Designing a minibinder against flagellar protein FliS

The target is the flagellar protein FliS: MSFAHNQAMSAYRTAAAQVPPNVAVVKLYDLAIRSIRLAIVSLGEGKVEDTYIAVNKACQVLRGLTSNLRFSPDNDMADTLKSTYVANMIALHTAFGKPDAARRYAQIAEGLLELRNAWADIAGMPRAKSLLQRSTSNAVRTPL

The starting binder: MKKFTAKSFNKKLLKMAKSKKGRKELQENPQGSESDAEQIQKFLMFFSENDEDLYEEFAEFFA

Folding the sequences together gives this model.
């Protein structure tokens, strides 16, 4: 790791000390969800390599979340989080190249969004809306 | 039937997170280190070693 890279990390560490608890976790969830949604767009455009890159990016975020878990013998939430992250990474890898990959990616992104919103509640951050939740505004035609 | 699907694990975790005990367990910070600065530092270190593009994207959240 270069000296310039270490200096940049030190500056970010100083700025991050002012961030409320678990905001970083929520932002990592958002990054994973955004990467999965990019995979869906790339897949619909027939860009197979871009789809793979986006899927791998989402998996790398989940690997980061997994590697930083803090385990406790009297609190098994970290074990449950780990199993959940691993299952989601497997689901992403398994979906790649399948005829229903876009549907699977969408389901994975929605599941992670629900988890993201649970963290957001604890972190005091606003909940984010799913693409499915946006469709309710289109259910009723207003003009005649 | 697959017991190890993302859907089943997500559902289990969400049920736990909605419970009084589960919310308390989440507040004990199982997703990180003992401080927010250390938590962010560990994420930055992980991405710097594994994915420089993610490192930059994650770091921009705090710039």
């Amino acid at each position: 790791m270069s000296f310039a890279h270490n200096q940049a990390m030190s500056a970010y560490r100083t700025a991050a000390a002012q961030v409320p608890p678990n905001v970083a976790v929520v932002k990592l969830y958002d990054l994973a969800i955004r990467s999965i949604r990019l995979a869906i767009v790339s897949l619909g455009e027939g860009k197979v390599e871009d789809t793979y890159i986006a899927v791998n990016k989402a998996c790398q975020v989940l690997r980061g979340l997994t590697s930083n878990l803090r385990f406790s013998p009297d609190n098994d939430m970290a074990d449950t989080l780990k199993s959940t992250y691993v299952a989601n990474m497997i689901a992403l890898h398994t979906a790649f190249g399948k005829p229903d990959a876009a549907r699977r990616y969408a389901q994975i992104a929605e599941g992670l969004l629900e988890l993201r919103n649970a963290w957001a509640d604890i972190a005091g951050m606003p909940r984010a809306k799913s693409l499915l939740q946006r469709s309710t505004s289109n259910a009723v035609r207003t003009p005649l | 039937m697959k017991k190890f699907t993302a859907k089943s694990f997500n559902k289990k975790l969400l049920k736990m997170a909605k419970s009084k005990k589960g919310r308390k367990e989440l507040q004990e910070n199982p997703q990180g280190s003992e401080s927010d600065a250390e938590q962010i530092q560990k994420f930055l270190m992980f991405f710097s070693e594994n994915d420089e593009d993610l490192y930059e994207e994650f770091a921009e959240f705090f710039a």

All structures and changes in binding described here are computed from predicted interfaces, not measured.

Binder Glu25, in helix 2, rests against target Asn75, hydrogen bonds to it through the backbone, and lies near the like charge of target Asp76. What does shortening it with E25D do?

Computed binding stays about level, and the starting design remains the parent, the best design so far and the base for the next mutant. Asp25 keeps the Asn75 contacts and adds target Met77, but its negative charge is still close to Asp76.

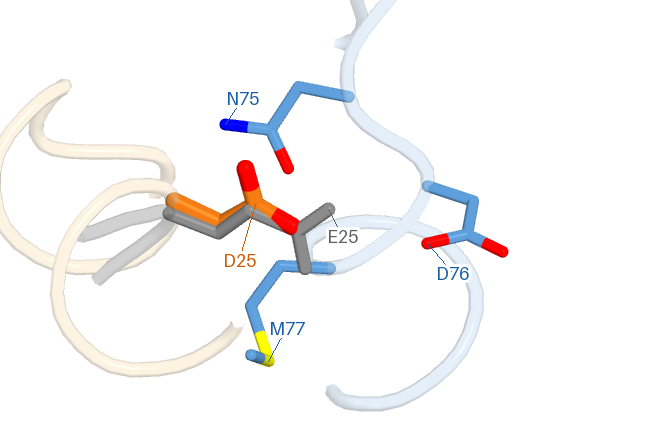
E25D beside target Asn75, Asp76 and Met77, with the old side chain gray, the new one orange and target residues blue. In every panel, a dashed line is a polar contact in that particular model; the description keeps to bonds found in a majority of the models.

What if E25L removes the binder's charge near target Asp76 altogether?

No real change in affinity is expected, so the parent stays. Leu25 touches target Asn75 and Met77 and keeps the backbone hydrogen bond. The repulsion probably costs little to begin with.

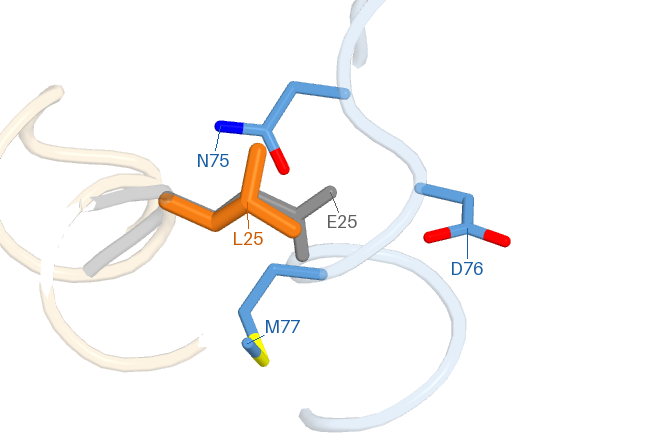
E25L with target Asn75, Asp76 and Met77.

How does E25A fare, cutting the binder side chain that lies against target Asn75 down to a methyl group?

It too is computed to be neutral and is not kept. Ala25 touches target Met77 and still bonds to Asn75. That bond uses the binder's backbone, which may explain why such different side chains serve equally well.

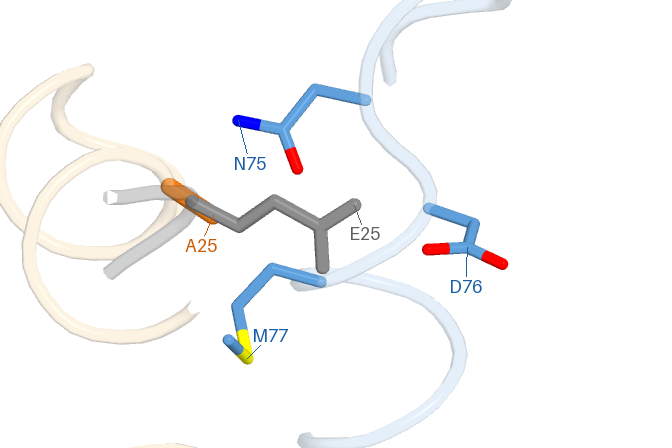
E25A near target Asn75, Asp76 and Met77.

In helix 3, binder Phe46 lies over Arg63, Gly64 and Ser67 of a target helix. What comes of enlarging its ring with F46W?

The swap is predicted to strengthen binding, and this mutant becomes the parent. Trp46 keeps those contacts, reaches target Gln60 and hydrogen bonds to Ser67. A broad ring with an NH donor plausibly suits the open surface over a glycine with polar neighbors.

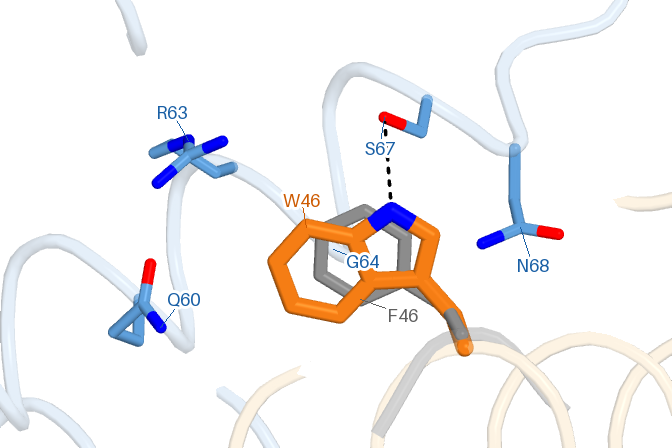
F46W with target Gln60, Arg63, Gly64 and Ser67.

Binder Asp36, also in helix 3, touches Pro21 of the target. Does lengthening it with D36E matter?

Predicted binding hardly moves, and the parent is retained. Glu36 meets the same proline, which offers no partner for its charge. New backbone hydrogen bonds elsewhere, to target Asn22 and Arg70, bring no evident benefit.

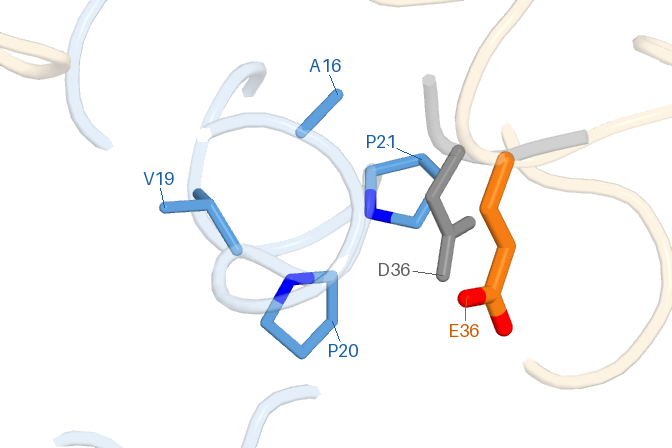
D36E beside target Val19, Pro20 and Pro21.

In binder helix 4, Asp53 has no stable target contact, Phe58 touches target Leu28, and Phe61 lies against target Lys27 and Leu31. What happens with D53E/F58L/F61E?

Computed binding goes up, and all three swaps carry forward. Glu53 forms a salt bridge with target Arg34, Glu61 forms one with Lys27, and Leu58 sits against that lysine. Matching acids to this basic stretch is a likely reason, though no single swap can be credited.

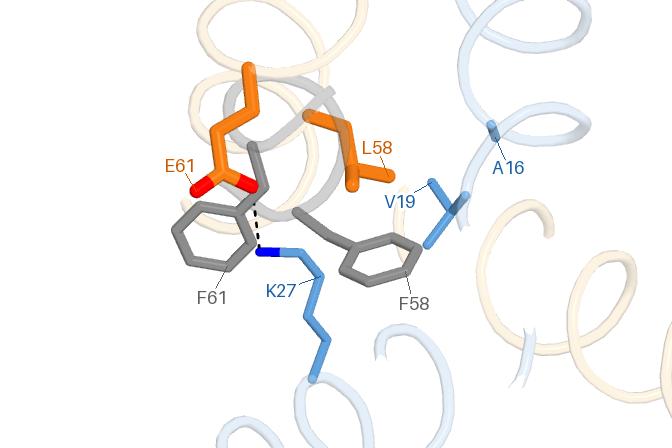
F58L and F61E near target Ala16, Val19 and Lys27, with the old binder laid onto the new pose.

From a binder loop, Gln31 touches target Leu69 and hydrogen bonds to target Tyr85 and the backbone of Leu65. What is the effect of Q31M?

The mutant is predicted to bind about as well as the parent and is set aside. Met31 gives up those bonds and contacts target Val25, while binder Gly32 gains a backbone hydrogen bond with target Arg70. The gains and losses may cancel.

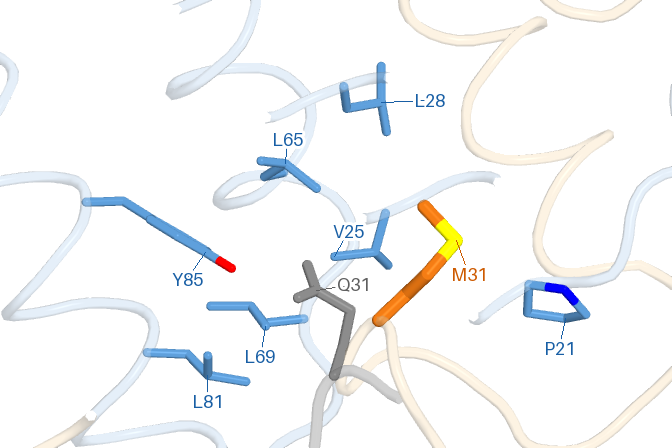
Q31M among target Val25, Leu65, Leu69 and Tyr85.

Binder Met45 contacts target Arg13 and Ala16, binder Glu49 grazes target Met9, and binder Phe62 meets target Ala15, Val19 and Lys27. How does M45D/E49M/F62M compare with the parent?

Expected affinity is much the same, and none of the swaps is kept. Asp45 forms a salt bridge with Arg13, Met49 finds no lasting partner, and Met62 touches target Ala16, Ala24 and Lys27. The individual effects could be small or could offset each other.

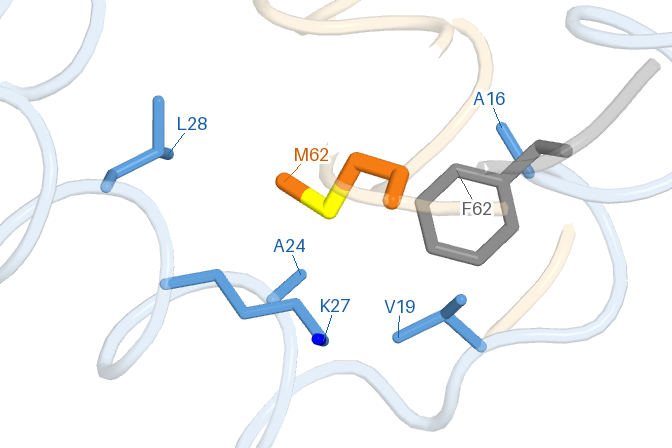
F62M near target Ala16, Val19, Ala24 and Lys27, with the old binder laid onto the new pose.

Binder Glu25 now only brushes target Asn75 and Met77, binder Gln31 bonds to target Leu65 and Tyr85, and binder Ile40 sits against target Ala24 and Val25. What does E25Y/Q31V/I40W do?

Computed binding goes down sharply, and the parent stands. The mutant cannot be placed reliably on the target, so contacts offer no explanation. Crowding by the bulky Trp40 is one possibility, since positions 25 and 31 tolerate other swaps, but none of these three is tested alone.

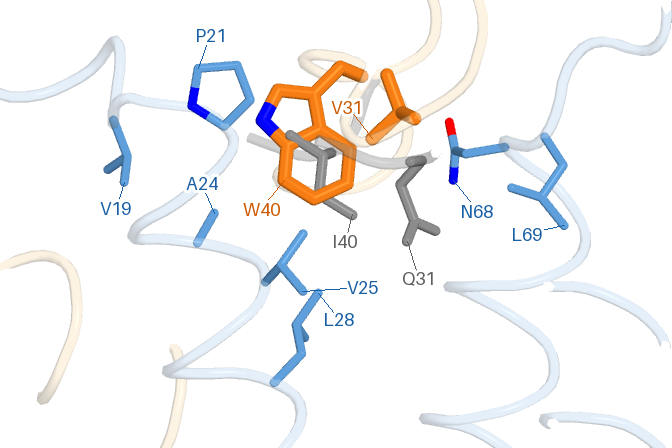
Q31V and I40W with target Pro21, Ala24, Val25 and Leu69.

In helix 1, binder Phe9 lies along target Ser83 and Thr84, with a backbone hydrogen bond to the latter. What follows from F9L?

The swap leaves predicted binding essentially unchanged and is not adopted. Leu9 makes the same contacts, suggesting that this site does not need an aromatic ring.

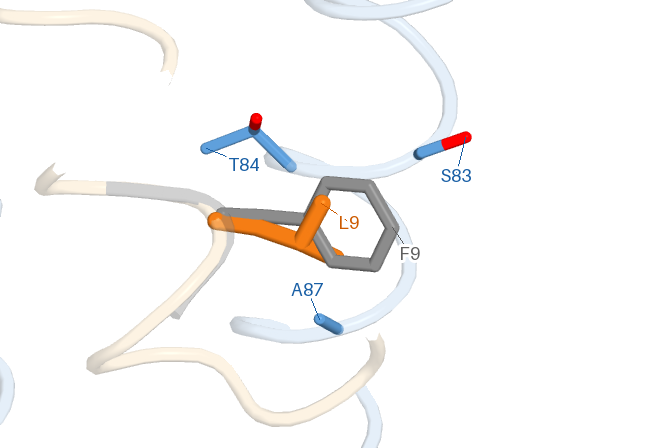
F9L beside target Ser83, Thr84 and Ala87.

Next door, binder Asn10 hydrogen bonds to target Asn88 and touches target Leu115. How does the nonpolar swap N10V turn out?

It is expected to reduce affinity greatly and is discarded. No dependable bound arrangement emerges. Valine has no side-chain amide to pair with Asn88, so the swap may remove a bond that positions helix 1.

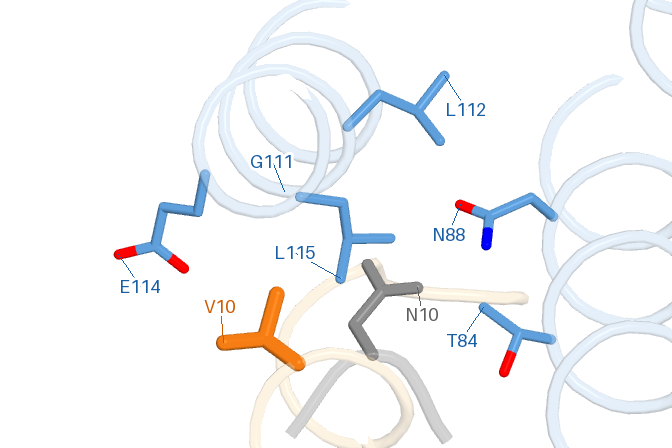
N10V near target Asn88 and Leu115, with the mutant laid onto the parent's pose.

Farther along helix 1, binder Met16 contacts target Met77 and Thr80. What happens when M16F puts a ring there?

This mutant is predicted to bind more weakly, so Met16 stays. Phe16 keeps Met77 but loses Thr80, and contacts gained elsewhere do not compensate. A rigid ring may follow this surface less well than a flexible chain.

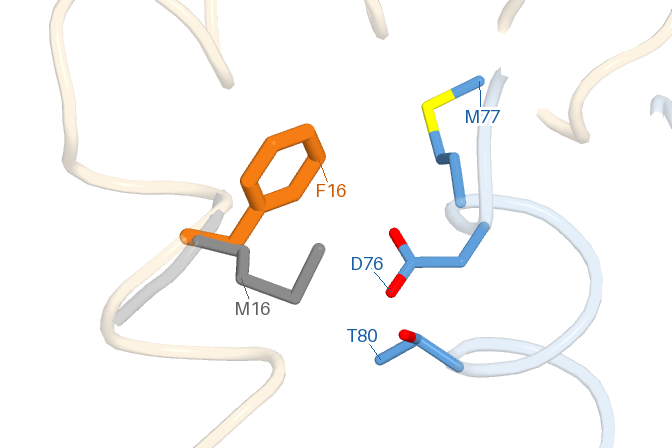
M16F with target Asp76, Met77 and Thr80.

Binder Leu26, in helix 2, sits among the target's hydrophobic Met77, Trp119 and Ile122. What does L26V change?

The swap is computed to be strongly unfavorable and is dropped. Val26 touches the same residues, so the contacts alone do not explain the loss. Perhaps valine, shorter and branched next to the backbone, fills the site poorly or unsettles the helix.

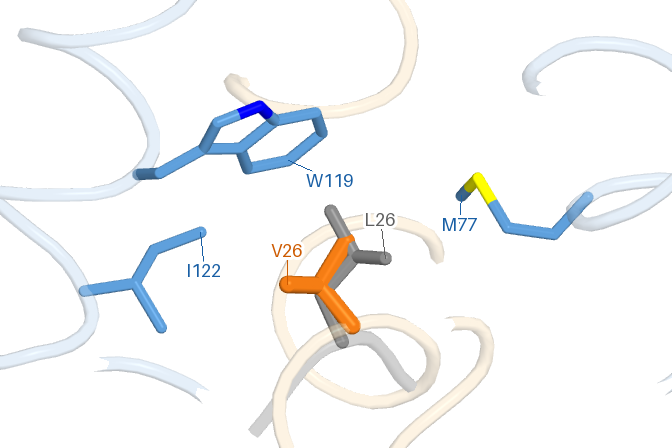
L26V among target Met77, Trp119 and Ile122.

Binder Leu58 rests against target Lys27. What if L58S makes it small and polar?

Computed binding holds steady, and the parent keeps Leu58. Ser58 makes only glancing contact with target Leu31 and Arg34, while new contacts appear elsewhere. Hydrophobic bulk at this position seems to contribute little.

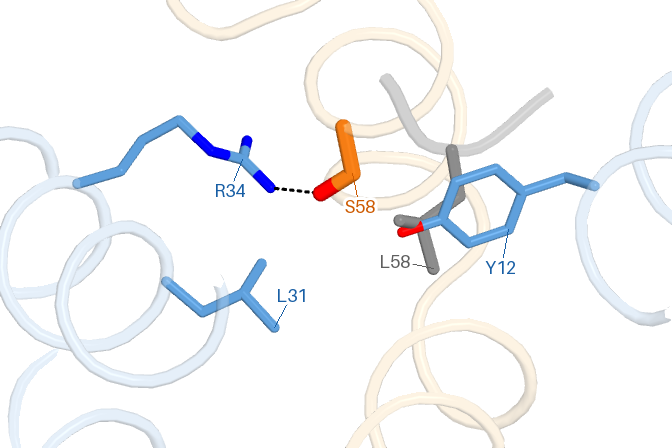
L58S near target Tyr12, Leu31 and Arg34, with the old binder laid onto the new pose.

In helix 1, binder Leu13 is surrounded by target Thr80, Leu81, Thr84, Leu115 and Trp119. What comes of moving its branch point with L13I?

The swap is expected to enhance affinity and joins the parent. Ile13 contacts Thr80, Leu81 and Leu115. Elsewhere, the backbones of binder Glu28 and Asn29 gain hydrogen bonds to target Arg70, and binder Pro30 reaches Trp119. The benefit may therefore come from how the neighboring segment settles.

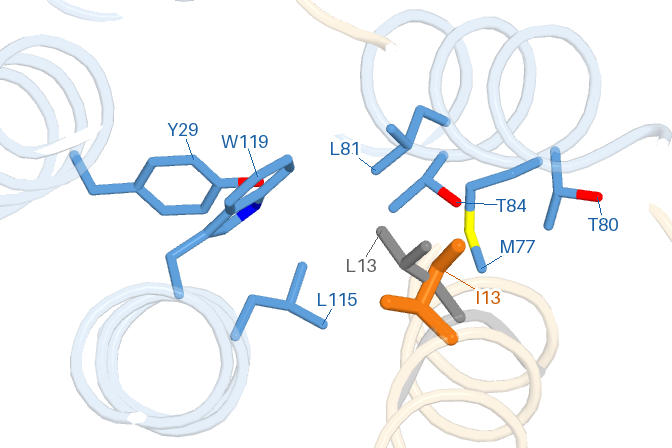
L13I among target Thr80, Leu81, Thr84, Leu115 and Trp119.

At the end of helix 2, binder Pro30 touches target Met77, Ala78 and Leu81 and shares a backbone hydrogen bond with target Arg70. How does P30V fare?

The mutant is predicted to bind much more tightly and becomes the parent. Val30 lies against target Pro21, Val25 and Trp119, binder Leu26 gains Leu81, and binder Asn29 now bonds to the backbone of Arg70. Removing proline's constraint probably lets this segment seat better on the hydrophobic surface, despite losing earlier bonds to Arg70.

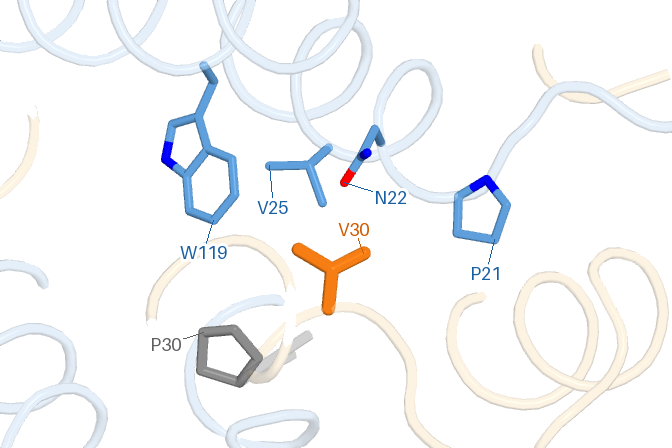
P30V near target Pro21, Val25 and Trp119, with the old binder laid onto the new pose.

Binder Trp46 now covers target Gln60, Arg63, Gly64 and Ser67. What happens when W46F restores the original ring?

Little change in binding is predicted, and Trp46 stays. Phe46 keeps all of these but Gln60. Tryptophan's hydrogen bond to Ser67 is already absent in this parent, which may be why its earlier advantage no longer shows.

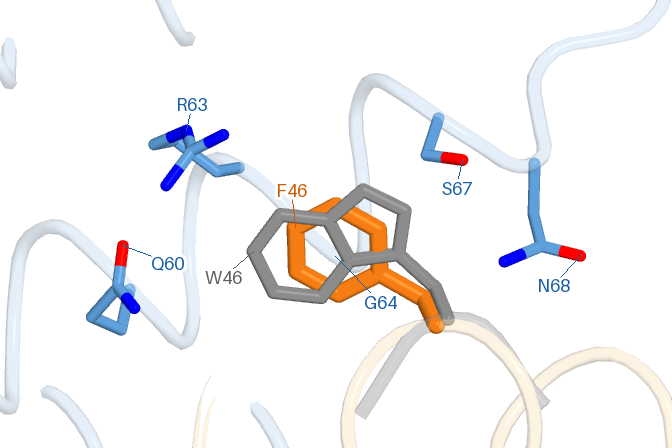
W46F with target Gln60, Arg63, Gly64 and Ser67.

Binder Leu26 now touches target Met77, Leu81, Trp119 and Ile122. What does its isomer do in L26I?

The swap is predicted to weaken binding greatly, so Leu26 is retained. Ile26 loses Leu81 but keeps the others. Isoleucine matches leucine in size yet branches next to the backbone like valine, so shape is the likelier common cause of both losses.

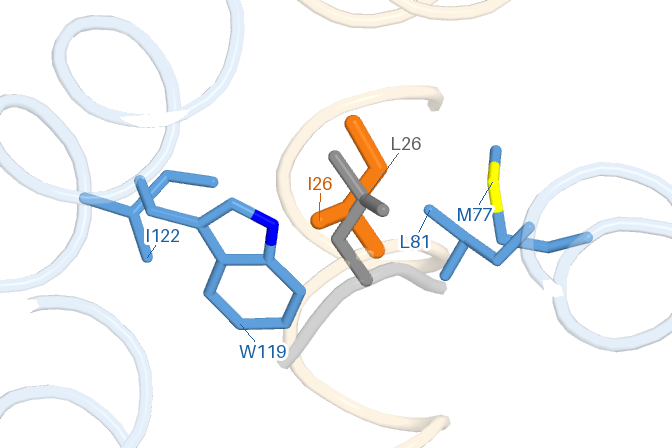
L26I among target Met77, Leu81, Trp119 and Ile122.

The best design overall carries L13I/P30V/F46W/D53E/F58L/F61E and is predicted to bind far more tightly than the start, with a confidently modelled interface: MKKFTAKSFNKKILKMAKSKKGRKELQENVQGSESDAEQIQKFLMWFSENDEELYEELAEEFA

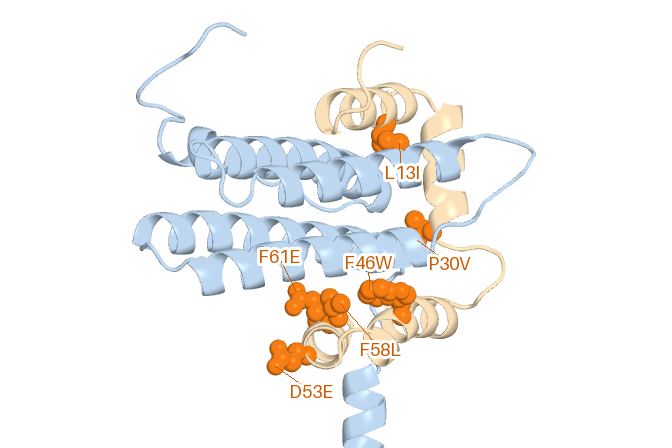
The final complex, with the target pale blue, the binder pale orange and side chains that differ from the start as orange spheres.

Against FliS, the predictions favor carefully shaped nonpolar side chains on the patch around target Met77, Leu81, Leu115, Trp119 and Ile122: isoleucine at binder position 13, methionine at 16, leucine at 26 and valine at 30. Beside them, they favor keeping binder Asn10 as a hydrogen-bond partner for target Asn88.

On the other part of the site, they favor an aromatic ring at binder position 46 over target Gly64, and a helix 4 with acids facing the target's basic residues. In the final model, binder Glu61 pairs with target Lys27 and binder Glu57 with target Arg34 and Lys57, while binder Glu53 no longer makes a steady contact.

Binder positions 9, 25, 31, 36 and 58 tolerate the single swaps tried. The predictions argue against valine at 10, phenylalanine at 16, branching next to the backbone at 26, and the combination E25Y/Q31V/I40W.